A glutamate on a β-strand of the addiction module toxin RelE, from Alphaproteobacteria, offered a binder both its backbone and its charged side chain for hydrogen bonding. Around it lay loops and helices rich in nonpolar residues.

The target sequence was: MKSASLITVVETAPYLADAVQLMDEAERIEVVNTIAADPQAGDVIPGTGGLRKVRIPLKGRGKRGGARLITFFHDADMPVFLIAVYAKNVQGDLDTRQRKAATALTTAIRAQFGR

The starting design, an 82-residue minibinder, was: MRMIDRGGHVLIRLEFKFISRGEEVEIYVYFPVPVEAAERKAERMERRRRELSARYEREGLSSAEVLLRAGQFFKREAREDE

Folding the sequences together gives this model.
């Protein structure tokens, strides 16, 4: 397997709902390219079994006005999933509801892939 | 839209969009392929996407169920041609 290979990326329904409000198509595609080339980008969120928080820029916003992307990557035998995205100036971190939804989804993904 | 990385691969977007149990299902799977094989592999995978989409719709799968099955299937397909 060559190191330049891209990984399969899945945009989830909750991610898409928020992403279309925050980013134009070119920005969304750039996010996908970034994650496909580096599925372990960003910082691991402790206690979640694979969720990562990635800082991404938003067009027309300053350095402090970007977004946070939440991804799930467990291992090379699975696709990387885009779980959530939110503007930094609206939220500092996932809220309790988002954490519960993300945990439920990642638990289901691990069960499906036998992990 | 096609995307090209430095490794000679592009991502092809496969869109699952249909109505299941009165609700819309919508997920996107981005599937990497070598640039030189992109057209033939995209055509084959789009045919498979249509077949799977029809099956998922008949089975009444939720968005979450489609996400898991489609993600796994196309991840495996990407590896089989390597």
């Amino acid at each position: 397997m060559k190191s330049a290979s891209l990984i399969t990326v899945v945009e989830t329904a909750p991610y898409l709902a928020d992403a279309v409000q925050l980013m134009d198509e070119a920005e969304r595609i750039e996010v996908v390219n970034t994650i496909a080339a580096d599925p372990q980008a960003g910082d691991v969120i402790p206690g979640t079994g694979g969720l990562r928080k990635v800082r991404i820029p938003l067009k027309g916003r300053g350095k402090r006005g970007g977004a946070r992307l939440i991804t799930f990557f467990h291992d090379a035998d699975m696709p990387v999933f885009l779980i959530a995205v939110y503007a930094k100036n609206v939220q500092g971190d996932l809220d309790t509801r988002q954490r519960k939804a993300a945990t439920a989804l990642t638990t289901a993904i691990r069960a499906q892939f036998g992990r | 839209m096609r995307m090209i990385d430095r490794g000679g691969h592009v991502l092809i977007r496969l869109e699952f969009k249909f109505i299941s149990r009165g609700e819309e299902v919508e997920i996107y799977v981005y599937f990497p392929v070598p640039v030189e094989a992109a057209e033939r592999k995209a055509e084959r995978m789009e045919r498979r996407r249509r077949e799977l989409s029809a099956r998922y719709e008949r089975e009444g799968l939720s968005s979450a169920e489609v996400l898991l099955r489609a993600g796994q299937f196309f991840k495996r397909e990407a590896r089989e041609d390597e």

Structures and binding effects alike were assessed in silico, with a model scoring each interface, and nothing was measured.

At the start, Tyr28 and Tyr30 in the binder's third strand paired backbone to backbone with that glutamate, Glu11, and with target Val9, respectively. The binder's second helix laid Leu67 and Leu68 against a largely hydrophobic surface and reached the target's Ala76–Pro79 loop with Lys75 and Arg79. This design was the first running best.

Val29Leu+Lys75His left predicted affinity about where it was. In the third strand, leucine rested on target Val10 just as valine had. His75 kept the lysine's contacts with the target loop, reached target Ile7 and Thr8, and added a hydrogen bond to the Met78 backbone. The extra contacts brought no net benefit, and neither substitution was kept.

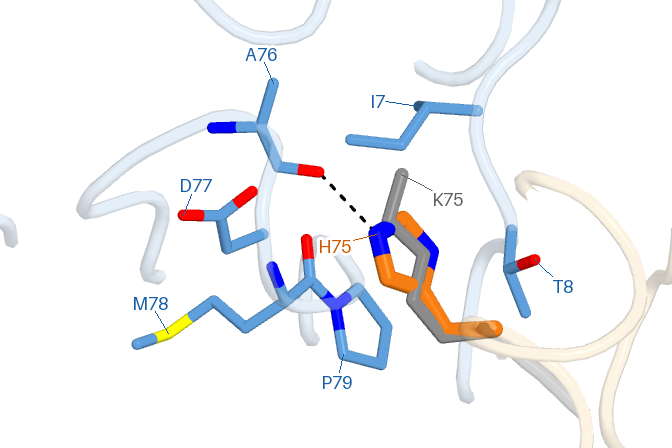
Lys75His is shown with the old side chain gray, the new one orange, and target Ile7, Thr8 and Ala76–Pro79 blue. Each close-up shows one of several predicted models, with close polar atoms joined by dashes; only those that persist from model to model count as bonds in the text.

Met3Leu, in the binder's first strand, was level with the start by the score. Neither hydrophobic side chain made lasting contact with the target, which probably explained the indifference.

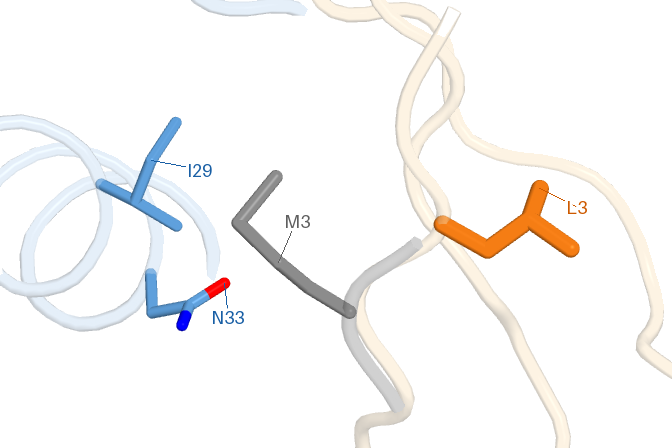
Met3Leu is shown with target Ile29 and Asn33.

The variant His9Tyr+Arg13Asn was predicted to bind more weakly and was set aside. Arg13, in the binder's second strand, had formed a salt bridge with target Glu25, whereas the shorter, neutral asparagine found no steady partner. In a binder loop, Tyr9 kept the histidine's contact with target Leu6 and added one with Lys2. The lost charge pair was a plausible cause, though the substitutions were not separated.

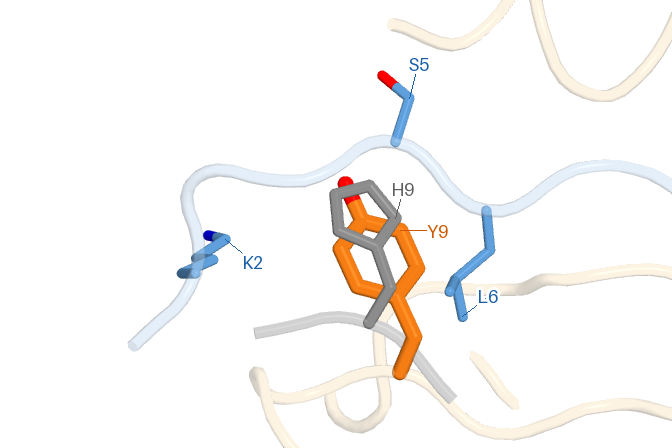
His9Tyr appears beside target Lys2, Ser5 and Leu6.

With Glu26Asp, the modelled interaction was essentially unchanged. This third-strand glutamate only grazed target Ala13 and Leu16, and aspartate grazed Leu16 alone. Shortening a peripheral side chain while keeping its charge seemed to matter little.

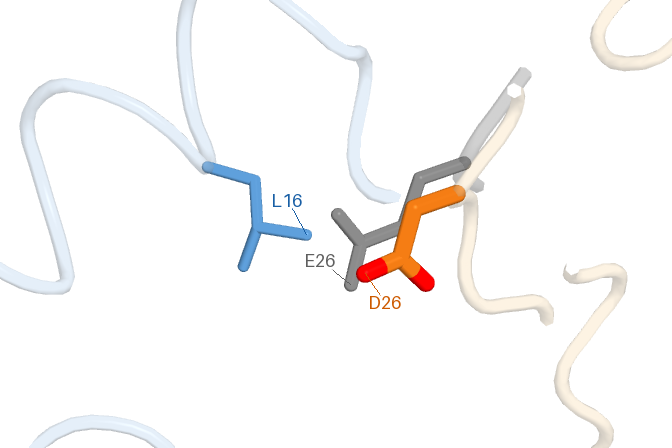
Glu26Asp is drawn with target Leu16.

Predicted affinity rose with Lys75Val, which became the running best. Valine gave up the lysine's hydrogen bond to the target Ala76 backbone, stayed against Asp77, Met78 and Pro79, and gained contact with target Thr8. A compact nonpolar group may have suited the methionine and proline in this design. However, histidine had also reached Thr8 without a net gain, so the contacts did not fully explain the result.

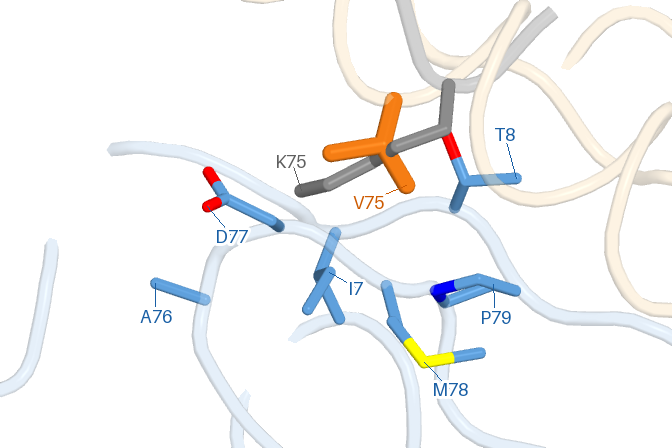
Lys75Val is shown among target Ile7, Thr8 and Ala76–Pro79.

Adding Glu26Arg+Tyr30Leu weakened the modelled interaction, and both were dropped. Binder Leu30 preserved the backbone pairing with target Val9, but lost the tyrosine's hydrogen bond to target Glu11 and its packing against Val9 and Val32. Binder Val29 and Leu67 also slipped off target Val10, while position 26 remained marginal. The likeliest reading was that leucine could replace neither the broad ring nor its hydroxyl, although an effect of the charge reversal could not be excluded.

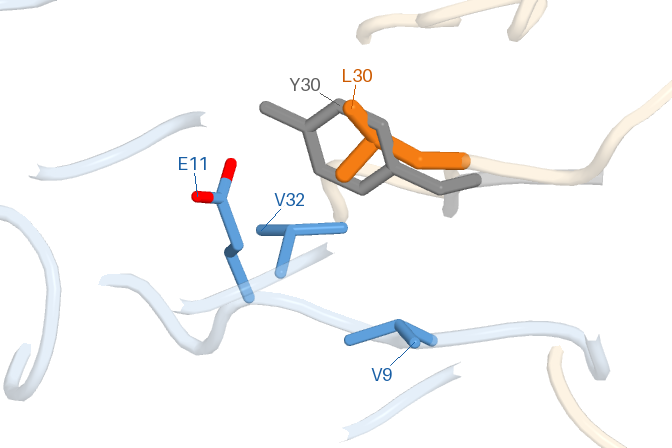
Tyr30Leu is shown against target Val9, Glu11 and Val32.

Leu67Ala+Leu68Val was predicted to bind far more tightly and was carried forward with Val75. In the second helix, Leu67 had pressed on target Val10, Thr12 and Phe81, which alanine only brushed. Val68 retained target Ala108, Ile109 and Gln112, and exchanged Met78 for the rings of Phe81 and Phe113. Binder Ile27 gained contact with target Thr12, while Val29 lost target Val10. Smaller side chains may have let the helix settle more snugly on this hydrophobic surface, but neither substitution could be credited alone.

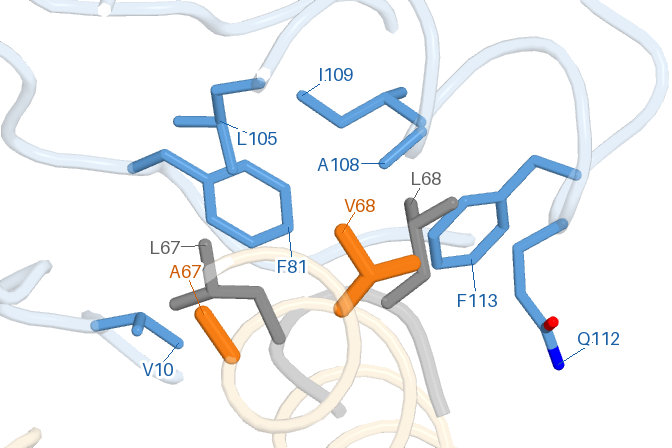
Leu67Ala+Leu68Val is drawn with target Val10, Phe81, Leu105, Ala108, Ile109, Gln112 and Phe113.

The reversion Val75Lys made no appreciable difference to predicted affinity, so valine stayed. Lysine restored the hydrogen bond to target Ala76 and matched the valine's packing, including target Thr8. Elsewhere some contacts lapsed, among them the hydrogen bond from binder Gln72 to target Gln112. Valine's earlier advantage apparently depended on the surrounding design.

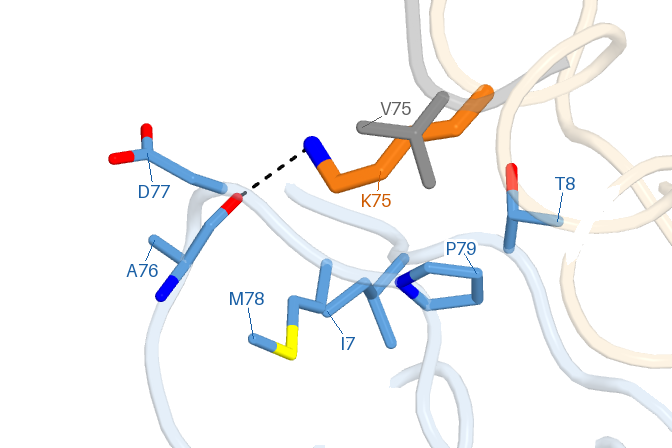
Val75Lys appears with target Ile7, Thr8 and Ala76–Pro79.

Gly8Asp+Phe31Val+Val75Lys was superior by the score, and all three substitutions entered the running best. Binder loop position 8 had no stable target contact before or after, and third-strand position 31 still only skimmed target Thr8. Lys75 bonded to the target Ala76 backbone and now also reached Ile7. Binder Arg2 gained a salt bridge with target Glu25, and His9 a hydrogen bond to target Asn33, while binder Leu11 left target Leu6 and Ala36. Since lysine alone had been neutral, the gain presumably required one or both of the other changes, perhaps through a shift in how the sheet sat.

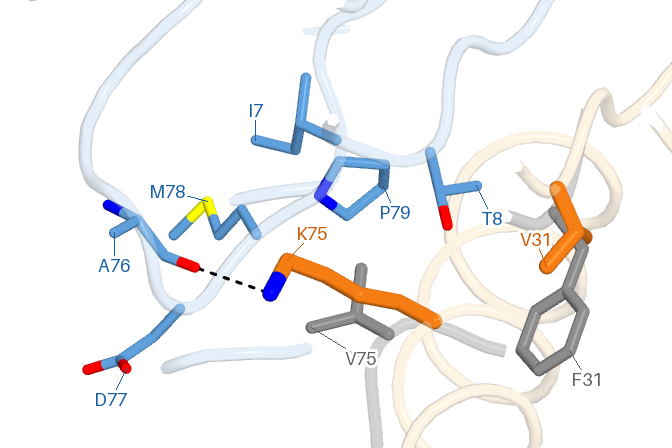
Phe31Val+Val75Lys is shown near target Ile7, Thr8 and Ala76–Pro79.

Gln72Ile was expected neither to help nor to hurt. Both side chains lay against target Phe113 from the second helix, suggesting that this contact did not need the glutamine's amide. The running best kept glutamine.

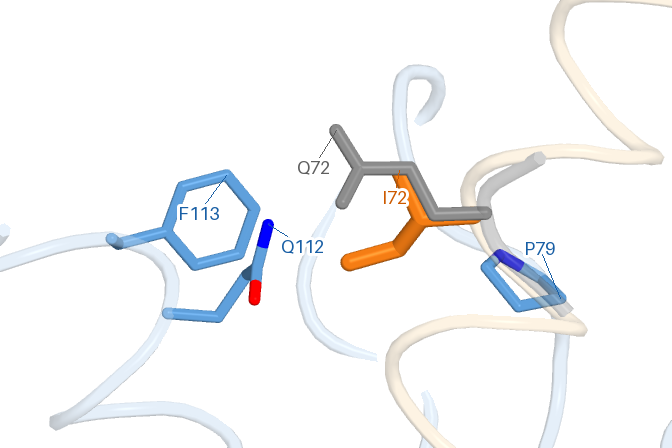
Gln72Ile is drawn with target Pro79, Gln112 and Phe113.

Predicted affinity held steady with Lys75Arg. Arginine, also long and positive, kept the hydrogen bond to target Ala76 and most of the packing. It ceded target Asp77 to binder Arg79, which formed a salt bridge there, so the contacts seemed mainly to have been redistributed.

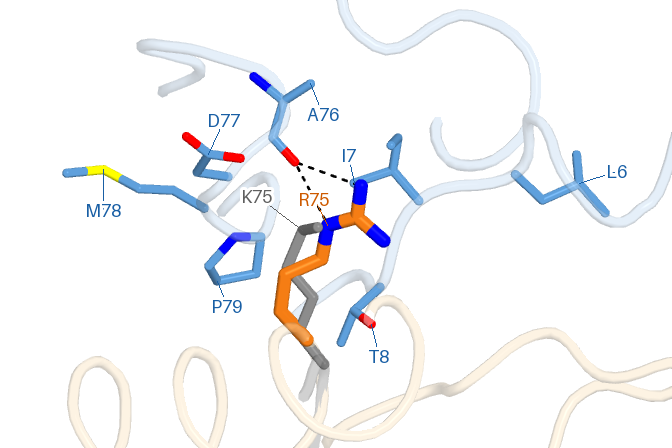
Lys75Arg is shown beside target Leu6–Thr8 and Ala76–Pro79.

Arg55Ala+Arg69Leu+Lys75Phe scored about the same as the running best and was not adopted. Position 55, in the binder's first helix, had no persistent target contact either way. In the second helix, Leu69 leaned on target Gln112, which arginine had scarcely reached. Phe75 covered the same target residues as lysine but could not hydrogen bond to Ala76. Small gains and losses may have cancelled.

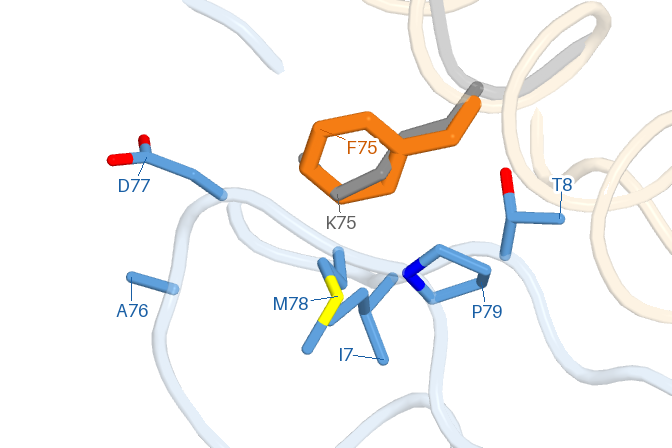
Lys75Phe appears among target Ile7, Thr8 and Ala76–Pro79.

On its own, Lys75Phe also left the modelled interaction much as it was. The ring again lay on target Ile7, Thr8 and Asp77–Pro79, while binder Arg79 took up a hydrogen bond to the target Ala76 backbone. Position 75 thus appeared not to require a positive charge.

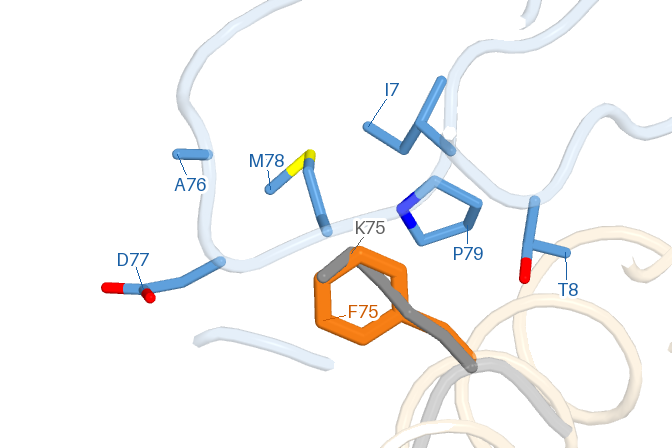
The single substitution Lys75Phe is drawn with target Ile7, Thr8 and Ala76–Pro79.

Ile27Trp+Lys75Asn was predicted to bind about as tightly as the running best, which stayed in place. The larger tryptophan added target Val10 to this third-strand position's contacts with Thr12 and Ala13. Asn75 packed less widely than lysine, but hydrogen bonded to the backbones of target Thr8 and Ala76 and to the Thr8 side chain. Those polar contacts may have made up for the lost packing.

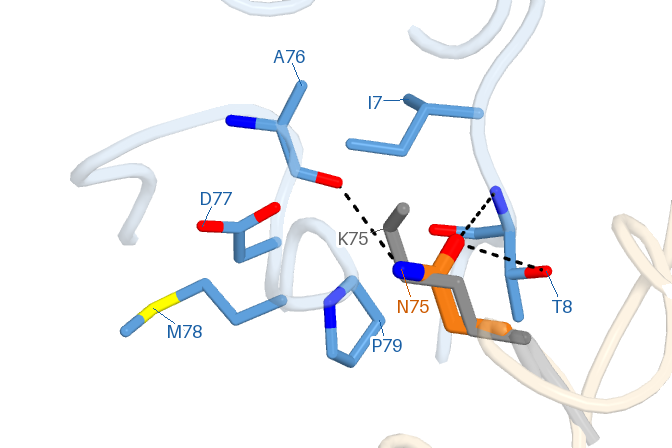
Lys75Asn is shown with target Ile7, Thr8 and Ala76–Pro79.

Predicted affinity fell with Arg6Glu+Phe74Val+Arg79Asn, and the variant was discarded. From a binder loop, Arg6 had formed a salt bridge with target Glu30 and rested on Asn33; glutamate did neither. In the second helix, positions 74 and 79 lost their faint contacts with target Thr8 and Ala76. The salt bridge from binder Arg2 to target Glu25 also disappeared, as did the packing of binder Ile4 on target Ile29. Reversing a charge beside this acidic target helix probably contributed, though it was not tested alone.

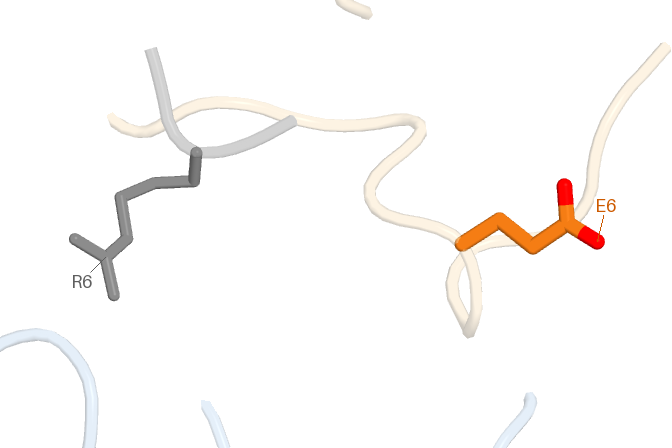
Arg6Glu is shown with the old binder laid onto the new pose and no target residue close enough to draw.

Ile27Tyr+Val68Ser+Gln72Ser was inferior by the score and was not retained. Binder Ser68 kept target Ile109 but lost the valine's contacts with Phe81, Ala108 and Phe113, and binder Tyr27 lost target Ala13. Both serines hydrogen bonded to target Gln112. These bonds seemed a poor exchange for covering a hydrophobic patch, although the three effects could not be disentangled.

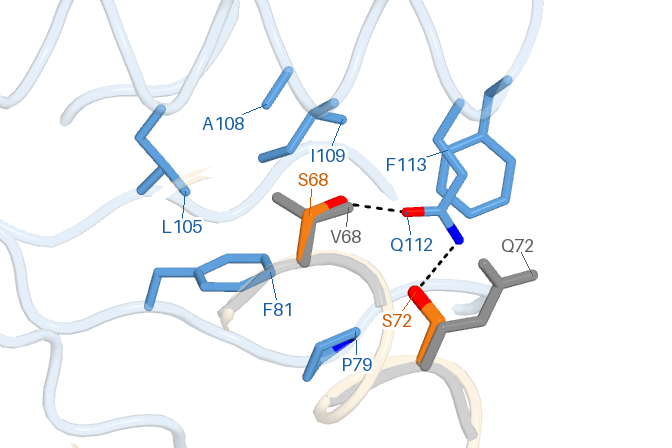
Val68Ser+Gln72Ser is drawn with target residues including Phe81, Ala108, Ile109, Gln112 and Phe113.

Glu26Thr+Tyr28His+Ala64Ile produced no clear change in predicted affinity. Binder Thr26 stayed peripheral. His28 preserved the tyrosine's backbone pairing with target Glu11 and its packing on Glu11 and Leu16, and added a hydrogen bond to that glutamate. In the second helix, Ile64 extended beyond target Ala104 to Thr12, Pro14 and Leu105. Why the wider footprint brought no gain was not evident from the contacts, and the running best stood.

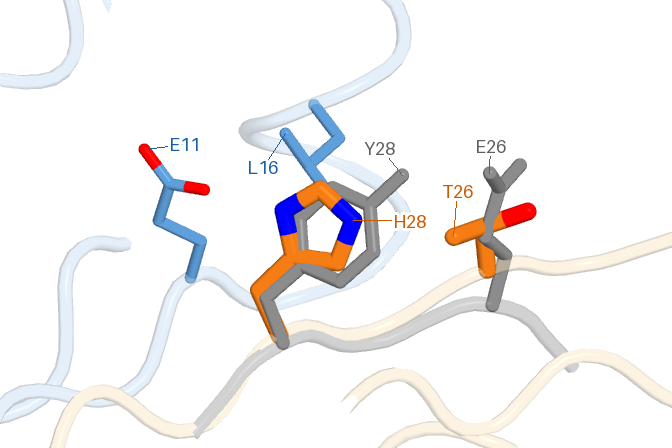
Glu26Thr+Tyr28His appears beside target Glu11 and Leu16.

The modelled interaction was neither stronger nor weaker with Gln72Trp. Tryptophan kept the contact with target Phe113 and spread onto Asp77 and Met78. As with isoleucine, the position seemed to accept a more hydrophobic group without rewarding it.

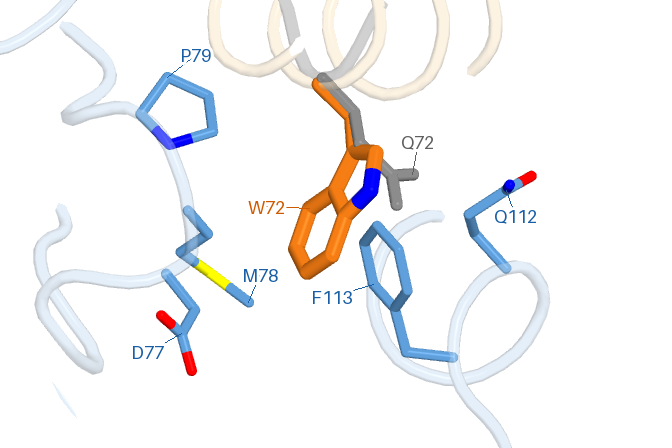
Gln72Trp is shown with target Asp77–Pro79, Gln112 and Phe113.

Ser63Asp+Phe74Pro, both in the second helix, was expected to hurt binding and was rejected. Asp63 sat more firmly on target Ala13 than serine had, and Pro74, like phenylalanine, hardly met target Thr8. Farther away, binder Arg6 lost its salt bridge with target Glu30 and His9 its hydrogen bond to target Asn33, despite some new packing along the third strand. Proline lacks the backbone hydrogen that a helix uses for bonding, so it may have distorted the binder, but the aspartate could also have contributed.

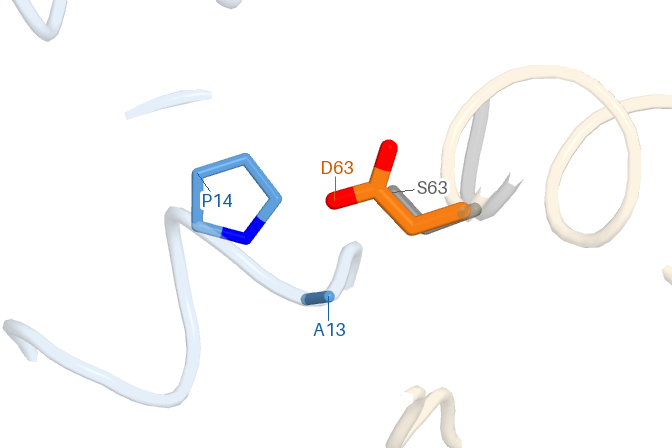
Ser63Asp is drawn with target Ala13 and Pro14.

The best design overall carried Gly8Asp+Phe31Val+Leu67Ala+Leu68Val relative to the start, with position 75 back at lysine. It was predicted to bind far more tightly than the starting design, and its interface was modelled with confidence.

Its sequence was: MRMIDRGDHVLIRLEFKFISRGEEVEIYVYVPVPVEAAERKAERMERRRRELSARYEREGLSSAEVAVRAGQFFKREAREDE

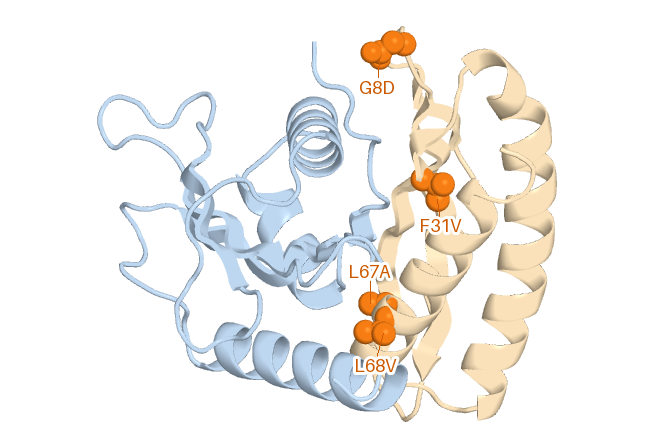
The whole final complex is shown with the target pale blue, the binder pale orange, and side chains that differ from the start as orange spheres.

Taken together, the predictions favored a binder that paired a strand with target Val9 and Glu11 and set a helix against the patch formed by target Phe81, Ala108, Ile109 and Phe113. On the strand, they favored tyrosine at binder position 30, where it both packed and hydrogen bonded, and accepted tyrosine or histidine at 28. On the helix, the largest predicted gain came from the small nonpolar pair Ala67 and Val68. Positive side chains at binder positions 2, 6 and 13 complemented target Glu25 and Glu30, and Asp8 and Val31 were favored alongside Lys75 despite making little direct contact. Position 75 covered the target's Ala76–Pro79 loop and, like 72, tolerated varied chemistry.

The predictions disfavored variants that removed the arginine at binder position 6 or 13, replaced Tyr30 with leucine, put serine at 68, or introduced proline into the second helix. Each of those substitutions came with others, so each was a likely liability rather than an isolated cause.